# Mutating a nanobody against a bacterial acyl-CoA dehydrogenase/oxidase domain protein

The target is a bacterial acyl-CoA dehydrogenase/oxidase N-terminal domain-containing protein, or possibly one domain of it.

Target sequence: MQKLTEERRMIQEAARQFTMDRVLPIANKLDPEKGQIPRELIDEMAELGYFGILIPEEYGGLGLGAYEYCLVAEQLSRGWMSVGSLIARGNGLIGALKGLSPEKKADYLPRMARGECLGAFSLSEPPLSR

Starting nanobody: QVQLVESGGGMVQPGGSLRLSCAASGFPVFLGAMSWVRRAPGKGPEWVSTIRSNKDSTSYAESVEGRFTISRDNAKNTLYLQMNSLKPEDTALYYCAKARNPGEDEDYHYWGQGTQVTVSS

This is the structural model for those sequences.
């Protein structure tokens, strides 16, 4: 079911509230130009599961789908485009990580879900190399 | 902001029942694990029960299994603990708790204020 279920509405509303209460005020303060996203905000996003929307629950993610990802990303981006782009790294890399061994998945995916791999994760290993 | 508010405690005779509620805000209760923890007089925290994002995945401390039931109402964003066949040993301050990250269920970072349950004849 890919319509707005009650759960999807609650996910969207939580993202909207977080965006209005936390993301937007910080974006306005750090302003127009190069302010980096504070680590505190990144940690809050990780606590809400926003880096692991598509990551399976067994690795500490939310185990949700692309629709829920889009709902959350849309709300976050309305507050600060850089924040919306940031969750794409954790969530958008799931396909690239599909070919990893179970041991590498167990190493990387929980750290990605916690927001710990945002700037340091490398795709230097070819996806077809096992 | 994550907030948790417990209610439903009270005084009850042994063998009685109570249902505790935990109203959550700042996150959907169905994403990640939620737990009940209790603190009896003069004792440290004791884990009681956990419900995980998989709705059928519940676990209980041995001392309460078969008597207590943890559940969630997603539409109300509320966690429950149904407590039956209460014993004096169940007397405690009961908290609902949430781990810092959705994949965790033991490192509780967010707590409510607690609701008192007193079981005495």
């Amino acid at each position: 079911m890919q319509k707005l279920t009650e759960e999807r509405r609650m996910i969207q509303e939580a993202a909207r509230q977080f965006t209005m209460d936390r993301v937007l005020p910080i974006a306005n303060k750090l302003d127009p130009e190069k302010g980096q996203i504070p680590r505190e905000l990144i940690d809050e996003m990780a606590e809400l599961g926003y880096f692991g929307i598509l990551i399976p629950e067994e690795y500490g993610g939310l185990g949700l789908g692309a629709y829920e990802y889009c709902l959350v990303a849309e709300q976050l981006s309305r507050g600060w485009m850089s924040v919306g782009s940031l969750i794409a790294r954790g969530n958008g890399l799931i396909g690239a990580l599909k070919g990893l061994s179970p041991e590498k998945k167990a190493d990387y995916l929980p750290r990605m879900a916690r927001g710990e791999c945002l700037g340091a994760f490398s795709l230097s290993e070819p996806p077809l190399s096992r | 902001q994550v907030q948790l508010v417990e209610s439903g405690g009270g005084m009850v005779q042994p063998g009685g029942s109570l249902r505790l509620s935990c109203a959550a805000s700042g996150f959907p209760v169905f994403l990640g694990a939620m737990s009940w923890v209790r603190r009896a007089p003069g004792k440290g925290p004791e884990w009681v029960s956990t419900i995980r994002s998989n709705k059928d995945s519940t676990s209980y401390a041995e001392s309460v299994e078969g008597r207590f039931t943890i559940s969630r109402d997603n539409a109300k964003n509320t966690l429950y603990l149904q407590m039956n066949s209460l014993k004096p040993e169940d007397t405690a301050l009961y908290y609902c708790a949430k781990a810092r990250n959705p994949g965790e269920d033991e490192d509780y970072h967010y707590w409510g204020q607690g609701t008192q349950v007193t079981v005495s004849s």

All structures and outcomes here come from computed predictions and their comparison, not from measurement.

## 1. Positions 102 and 103

We mutate the binder's CDR3 loop: P to K at position 102 and G to A at position 103. P102 rests against target E47, G49 and L62, while G103 grazes target G60. Set against the parent sequence, our best design so far, the variant has inferior predicted binding. The binder shifts, K102 meets target R114, and A103 finds no lasting partner. Either mutation could reshape the loop, and neither is kept.

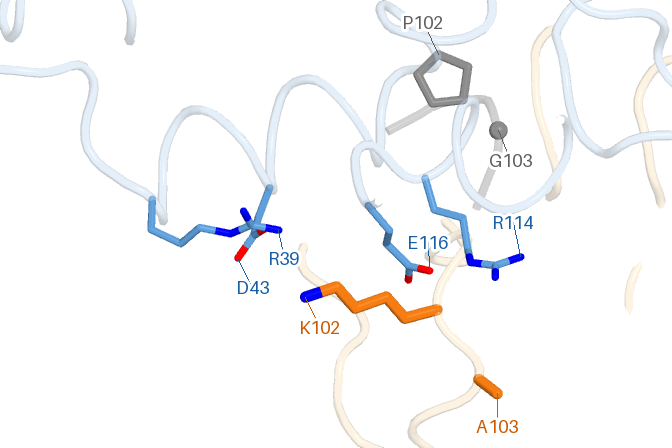
P to K at position 102 and G to A at position 103 near target R114, with old side chains gray, new ones orange and target residues blue. Each close-up shows one of several predicted models, with close polar atoms joined by dashes; the text follows the consensus of the predictions, so the two can differ.

## 2. Positions 28 and 30

In CDR1 we try P to G at position 28 and F to R at position 30. On a target helix, P28 covers I11 and A14, and F30 covers E7, M10 and I11. The variant is expected to bind far less avidly and is dropped. It cannot be placed reliably, perhaps because both mutations remove nonpolar packing.

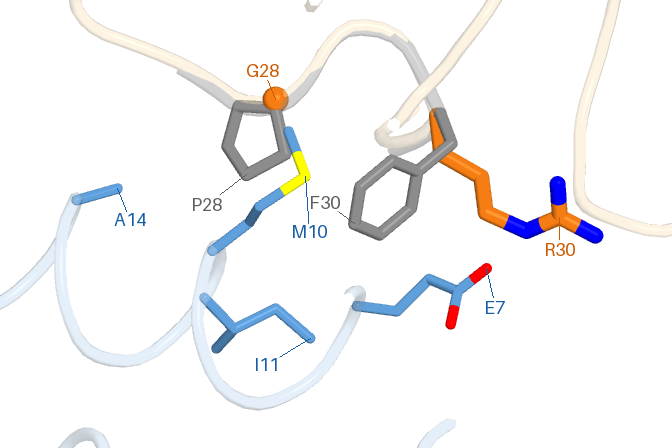
P to G at position 28 and F to R at position 30, overlaid on the parent's pose near target M10 and I11.

## 3. Positions 28 and 102

This step pairs P to L at position 28, beside target I11 and A14, with P to L at position 102, beside target E47, G49 and L62. I'd call the pair neutral for predicted binding, so the parent sequence stays. L28 adds target M10, while L102 moves to target P110 and R114. Binder H109 gains target E47, but binder N101 and Y110 lose contacts. Gains and losses may cancel.

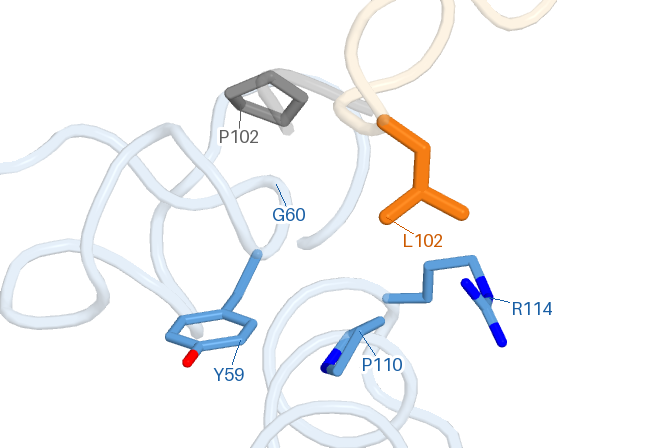
P to L at position 102, with target P110 and R114.

## 4. Position 109

Next is H to S at position 109, a CDR3 site without a stable target contact. The mutation seems to do nothing for predicted binding and is not kept. S109 touches target E47 and the backbone of binder S53 hydrogen-bonds to target E57, possibly offsetting binder P102's loss of target L62.

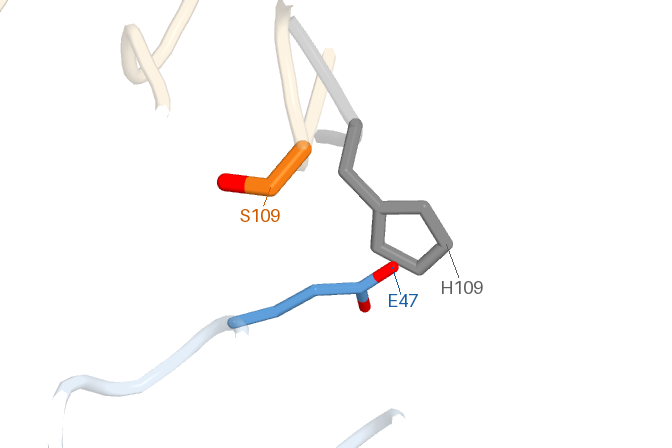
H to S at position 109, with target E47.

## 5. Positions 30 and 110

We combine F to M at position 30 with Y to R at position 110. F30 lies on the target helix, and Y110 hydrogen-bonds to target E47. The predicted outcome is a loss of affinity, and we keep neither. M30 misses target M10, and binder P28 and N77 also lose helix contacts. That thinner packing may outweigh R110's salt bridge with target E47 and new hydrogen bonds from CDR2.

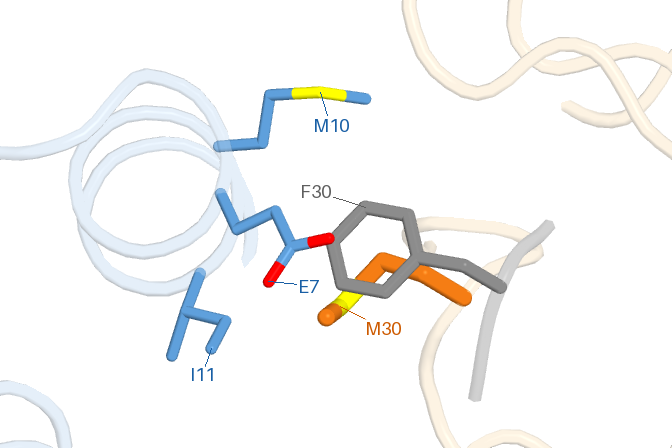
F to M at position 30, with target E7, M10 and I11.

## 6. Positions 30 and 31

Here F to R at position 30 accompanies L to Y at position 31. Both original residues contact target I11, and L31 also reaches target L62. What this produces is far weaker predicted binding, so we discard it. No dependable arrangement emerges; charge and extra bulk may both suit this nonpolar patch poorly.

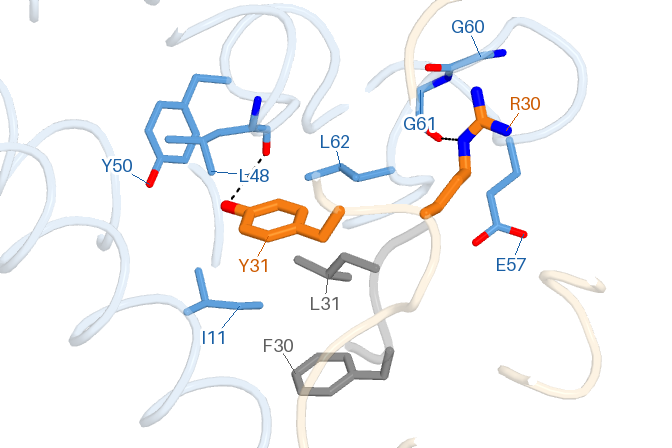
F to R at position 30 and L to Y at position 31, with target I11 and L62.

## 7. Position 102

We try P to N at position 102, removing the ring that touches target E47, G49 and L62. Compared with the parent sequence, which we retain, predicted binding is indistinguishable. N102 takes over target R114 from binder N101, and binder H109 hydrogen-bonds to target E47. The loop can apparently compensate for losing proline.

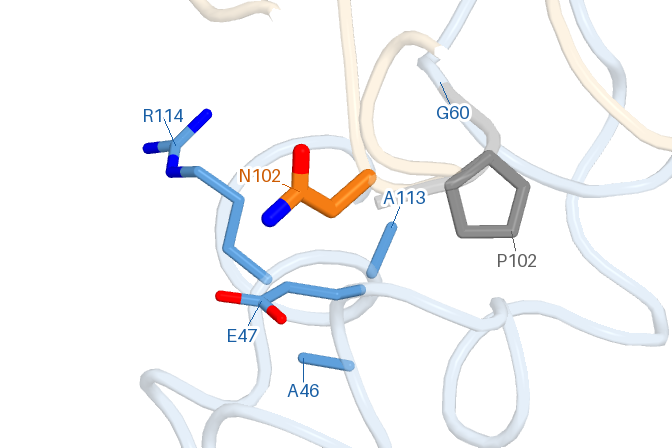
P to N at position 102, with target E47 and R114.

## 8. Positions 30 and 53

Now come F to E at position 30, on the target helix, and S to R at position 53, where CDR2 hydrogen-bonds to target E57. The prediction is much less avid binding, and both are dropped. The binder's placement is uncertain. E30 might repel target E7, but R53 could also contribute.

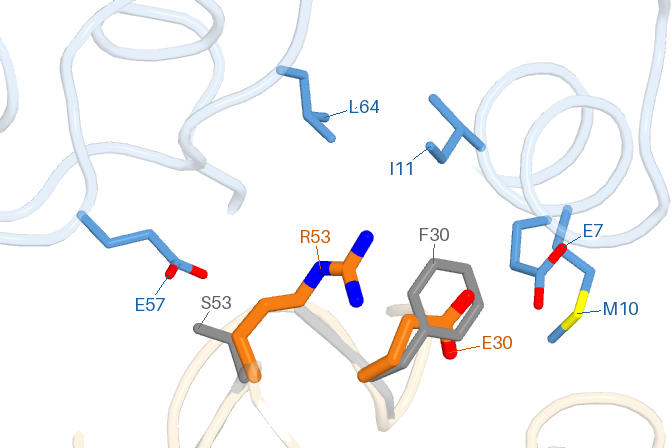
F to E at position 30 and S to R at position 53, overlaid on the parent's pose near target E7 and E57.

## 9. Position 100

The mutation is R to Y at position 100, whose CDR3 arginine leans on target E47 and forms a salt bridge with it. I'd call this a heavy loser for predicted binding, so arginine stays. No convincing complex is found. Tyrosine has no positive charge, which suggests that the salt bridge is an anchor.

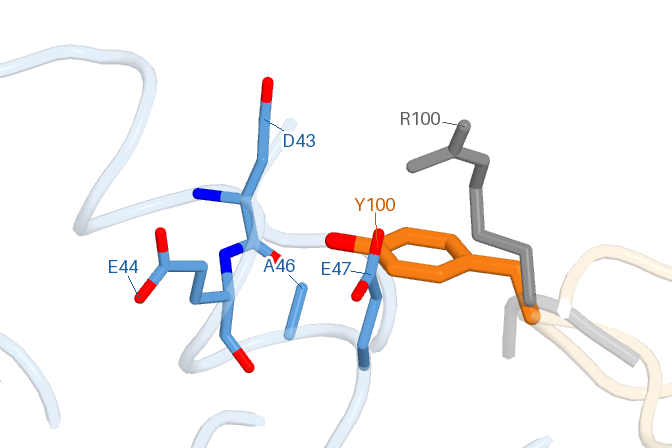
R to Y at position 100, overlaid on the parent's pose near target D43, E44 and E47.

## 10. Position 53

We make S to M at position 53, replacing the serine that hydrogen-bonds to target E57. The change seems to help predicted binding, and the variant becomes the parent sequence. M53 lies against target E57 and L62. Its longer, nonpolar side chain probably gains more from covering leucine than serine gained from its hydrogen bond.

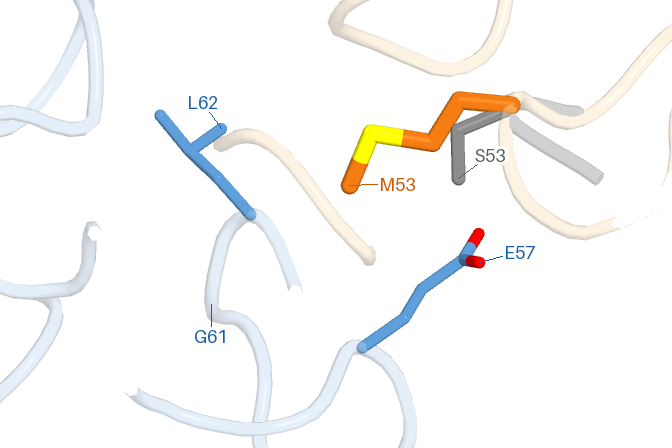
S to M at position 53, with target E57, G61 and L62.

## 11. Position 28

We try P to L at position 28 alone, where proline contacts target I11 and A14. The predicted outcome is a gain of affinity, and L28 is carried forward. Leucine keeps both contacts and adds target M10, which binder N77 releases, while the backbone of binder M53 hydrogen-bonds to target E57. Broader helix coverage is the likely benefit. In step 3, the second mutation or the different parent may have hidden it.

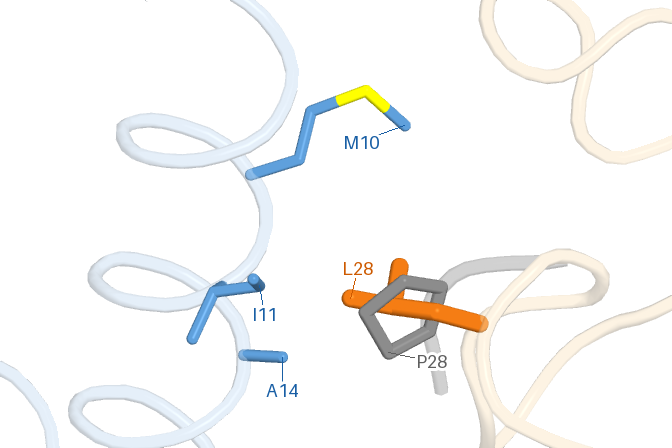
P to L at position 28, with target M10, I11 and A14.

## 12. Positions 32 and 109

This step joins G to A at position 32, in CDR1, with H to S at position 109. Neither original residue consistently touches the target. What the pair produces is tighter predicted binding, and both enter the parent sequence. The contacts do not explain why: neither new residue engages the target, and binder M53 loses its backbone hydrogen bond. S109 alone is neutral in step 4, but on another parent, so we cannot assign credit.

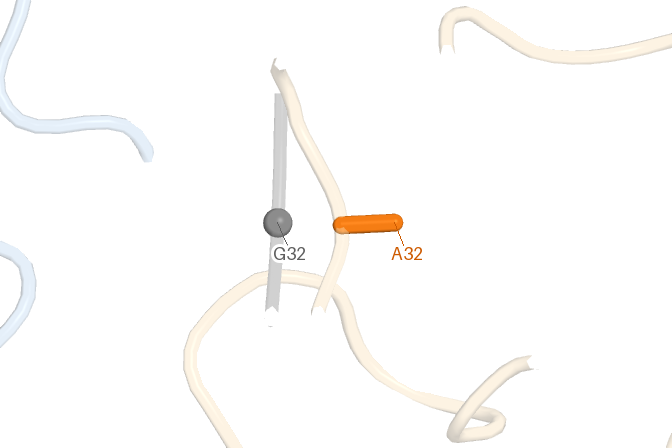
G to A at position 32, with no target residue near enough to draw.

## 13. Position 104

Next is E to Q at position 104, where CDR3 now forms a salt bridge with target R114. Set beside the parent sequence, the variant is predicted to bind about equally, and E104 stays. Q104 only brushes target G60, so this salt bridge appears dispensable.

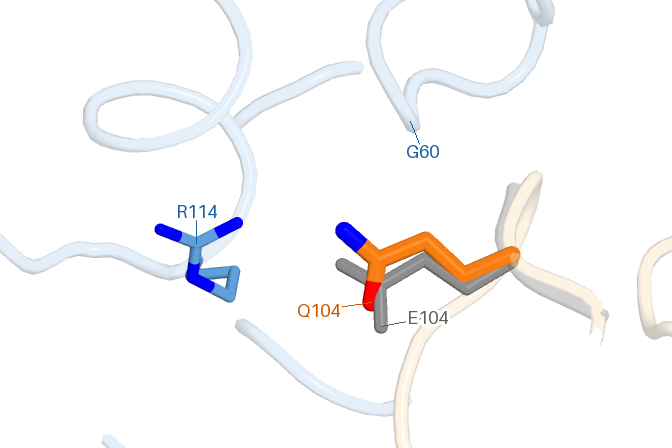
E to Q at position 104, with target G60 and R114.

## 14. Positions 103 and 104

We pair G to Q at position 103 with E to W at position 104. G103 skims target E57, G60 and G61, and E104 pairs with target R114. The variant is expected to bind less avidly and is set aside. Q103 and binder K98 hydrogen-bond to the target backbone at E58 and E47 respectively, but W104 has no steady partner, and binder P102 leaves target E47 and L62. The added bulk may displace the loop.

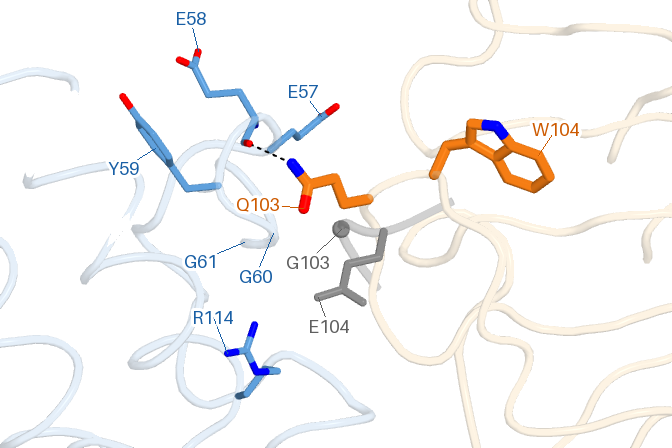
G to Q at position 103 and E to W at position 104, with target E58, G60 and R114.

## 15. Position 31

The mutation is L to F at position 31, which sits against target I11 and L62. I'd call it a loser by a wide margin in predicted binding, so leucine remains. F31 keeps both partners and adds target L64, but binder F30 loses target M10 and I11, and binder N74 loses its hydrogen bond to target E7. The larger ring seems to dislodge its neighbor.

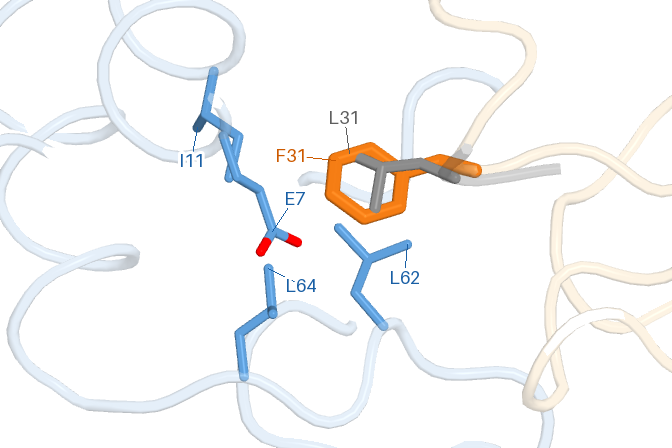
L to F at position 31, with target I11, L62 and L64.

## 16. Positions 30 and 100

We combine F to K at position 30, on target E7, M10 and I11, with R to N at position 100, the partner of target E47. The change seems to hurt predicted binding severely and is rejected. There is no trustworthy pose, plausibly because two anchors disappear together.

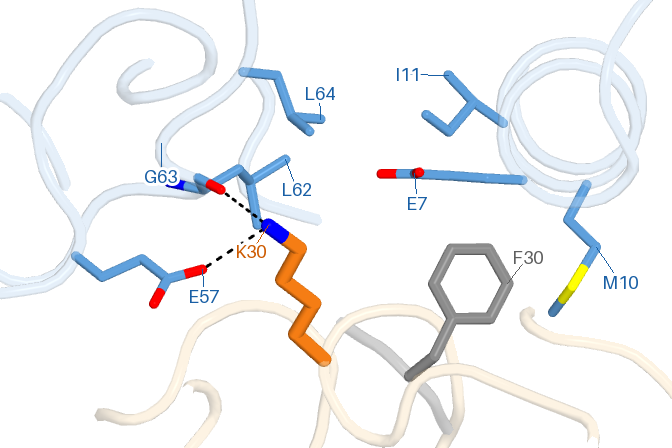
F to K at position 30, with target E7, M10 and I11.

## 17. Position 26

We try G to L at position 26, where CDR1 lightly touches target L48. The predicted outcome is a large loss of affinity, so glycine stays. L26 meets target Q17, and binder K98 hydrogen-bonds to the backbone of target E47. These gains do not explain the loss; the loop may need a backbone shape that glycine allows.

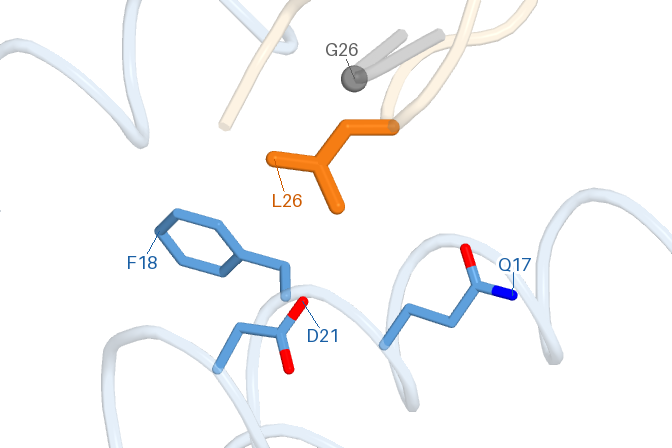
G to L at position 26, with target Q17, F18 and D21.

## What this target wants from a binder

The best design carries L28, A32, M53 and S109. Its interface is confidently modelled, and it is predicted to bind far better than the starting nanobody.

Final sequence: QVQLVESGGGMVQPGGSLRLSCAASGFLVFLAAMSWVRRAPGKGPEWVSTIRMNKDSTSYAESVEGRFTISRDNAKNTLYLQMNSLKPEDTALYYCAKARNPGEDEDYSYWGQGTQVTVSS

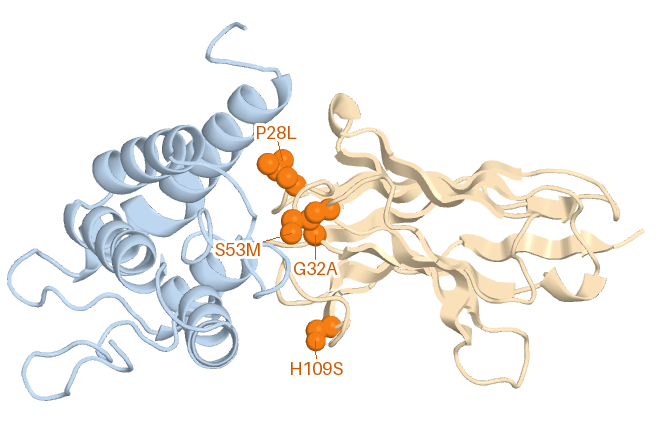
The final complex, with the target pale blue, the binder pale orange and the mutated side chains as orange spheres.

The predictions favor nonpolar side chains over the target's M10, I11 and A14 helix patch and its loop residue L62. On the binder, that means leucine at 28, phenylalanine at 30, leucine at 31 and methionine at 53. They also favor arginine at binder position 100 against target E47, which binder Y110 contacts too. Binder positions 102 and 104 tolerate some substitutions, and A32 with S109 helps for reasons that remain unclear.

The predictions argue against removing binder R100 and against added bulk at positions 26 and 31, or at 103 and 104 together. Every variant with a charge at position 30 fares far worse, although each carries a second mutation. Above all, they favor extending nonpolar coverage where the existing anchors can stay in place.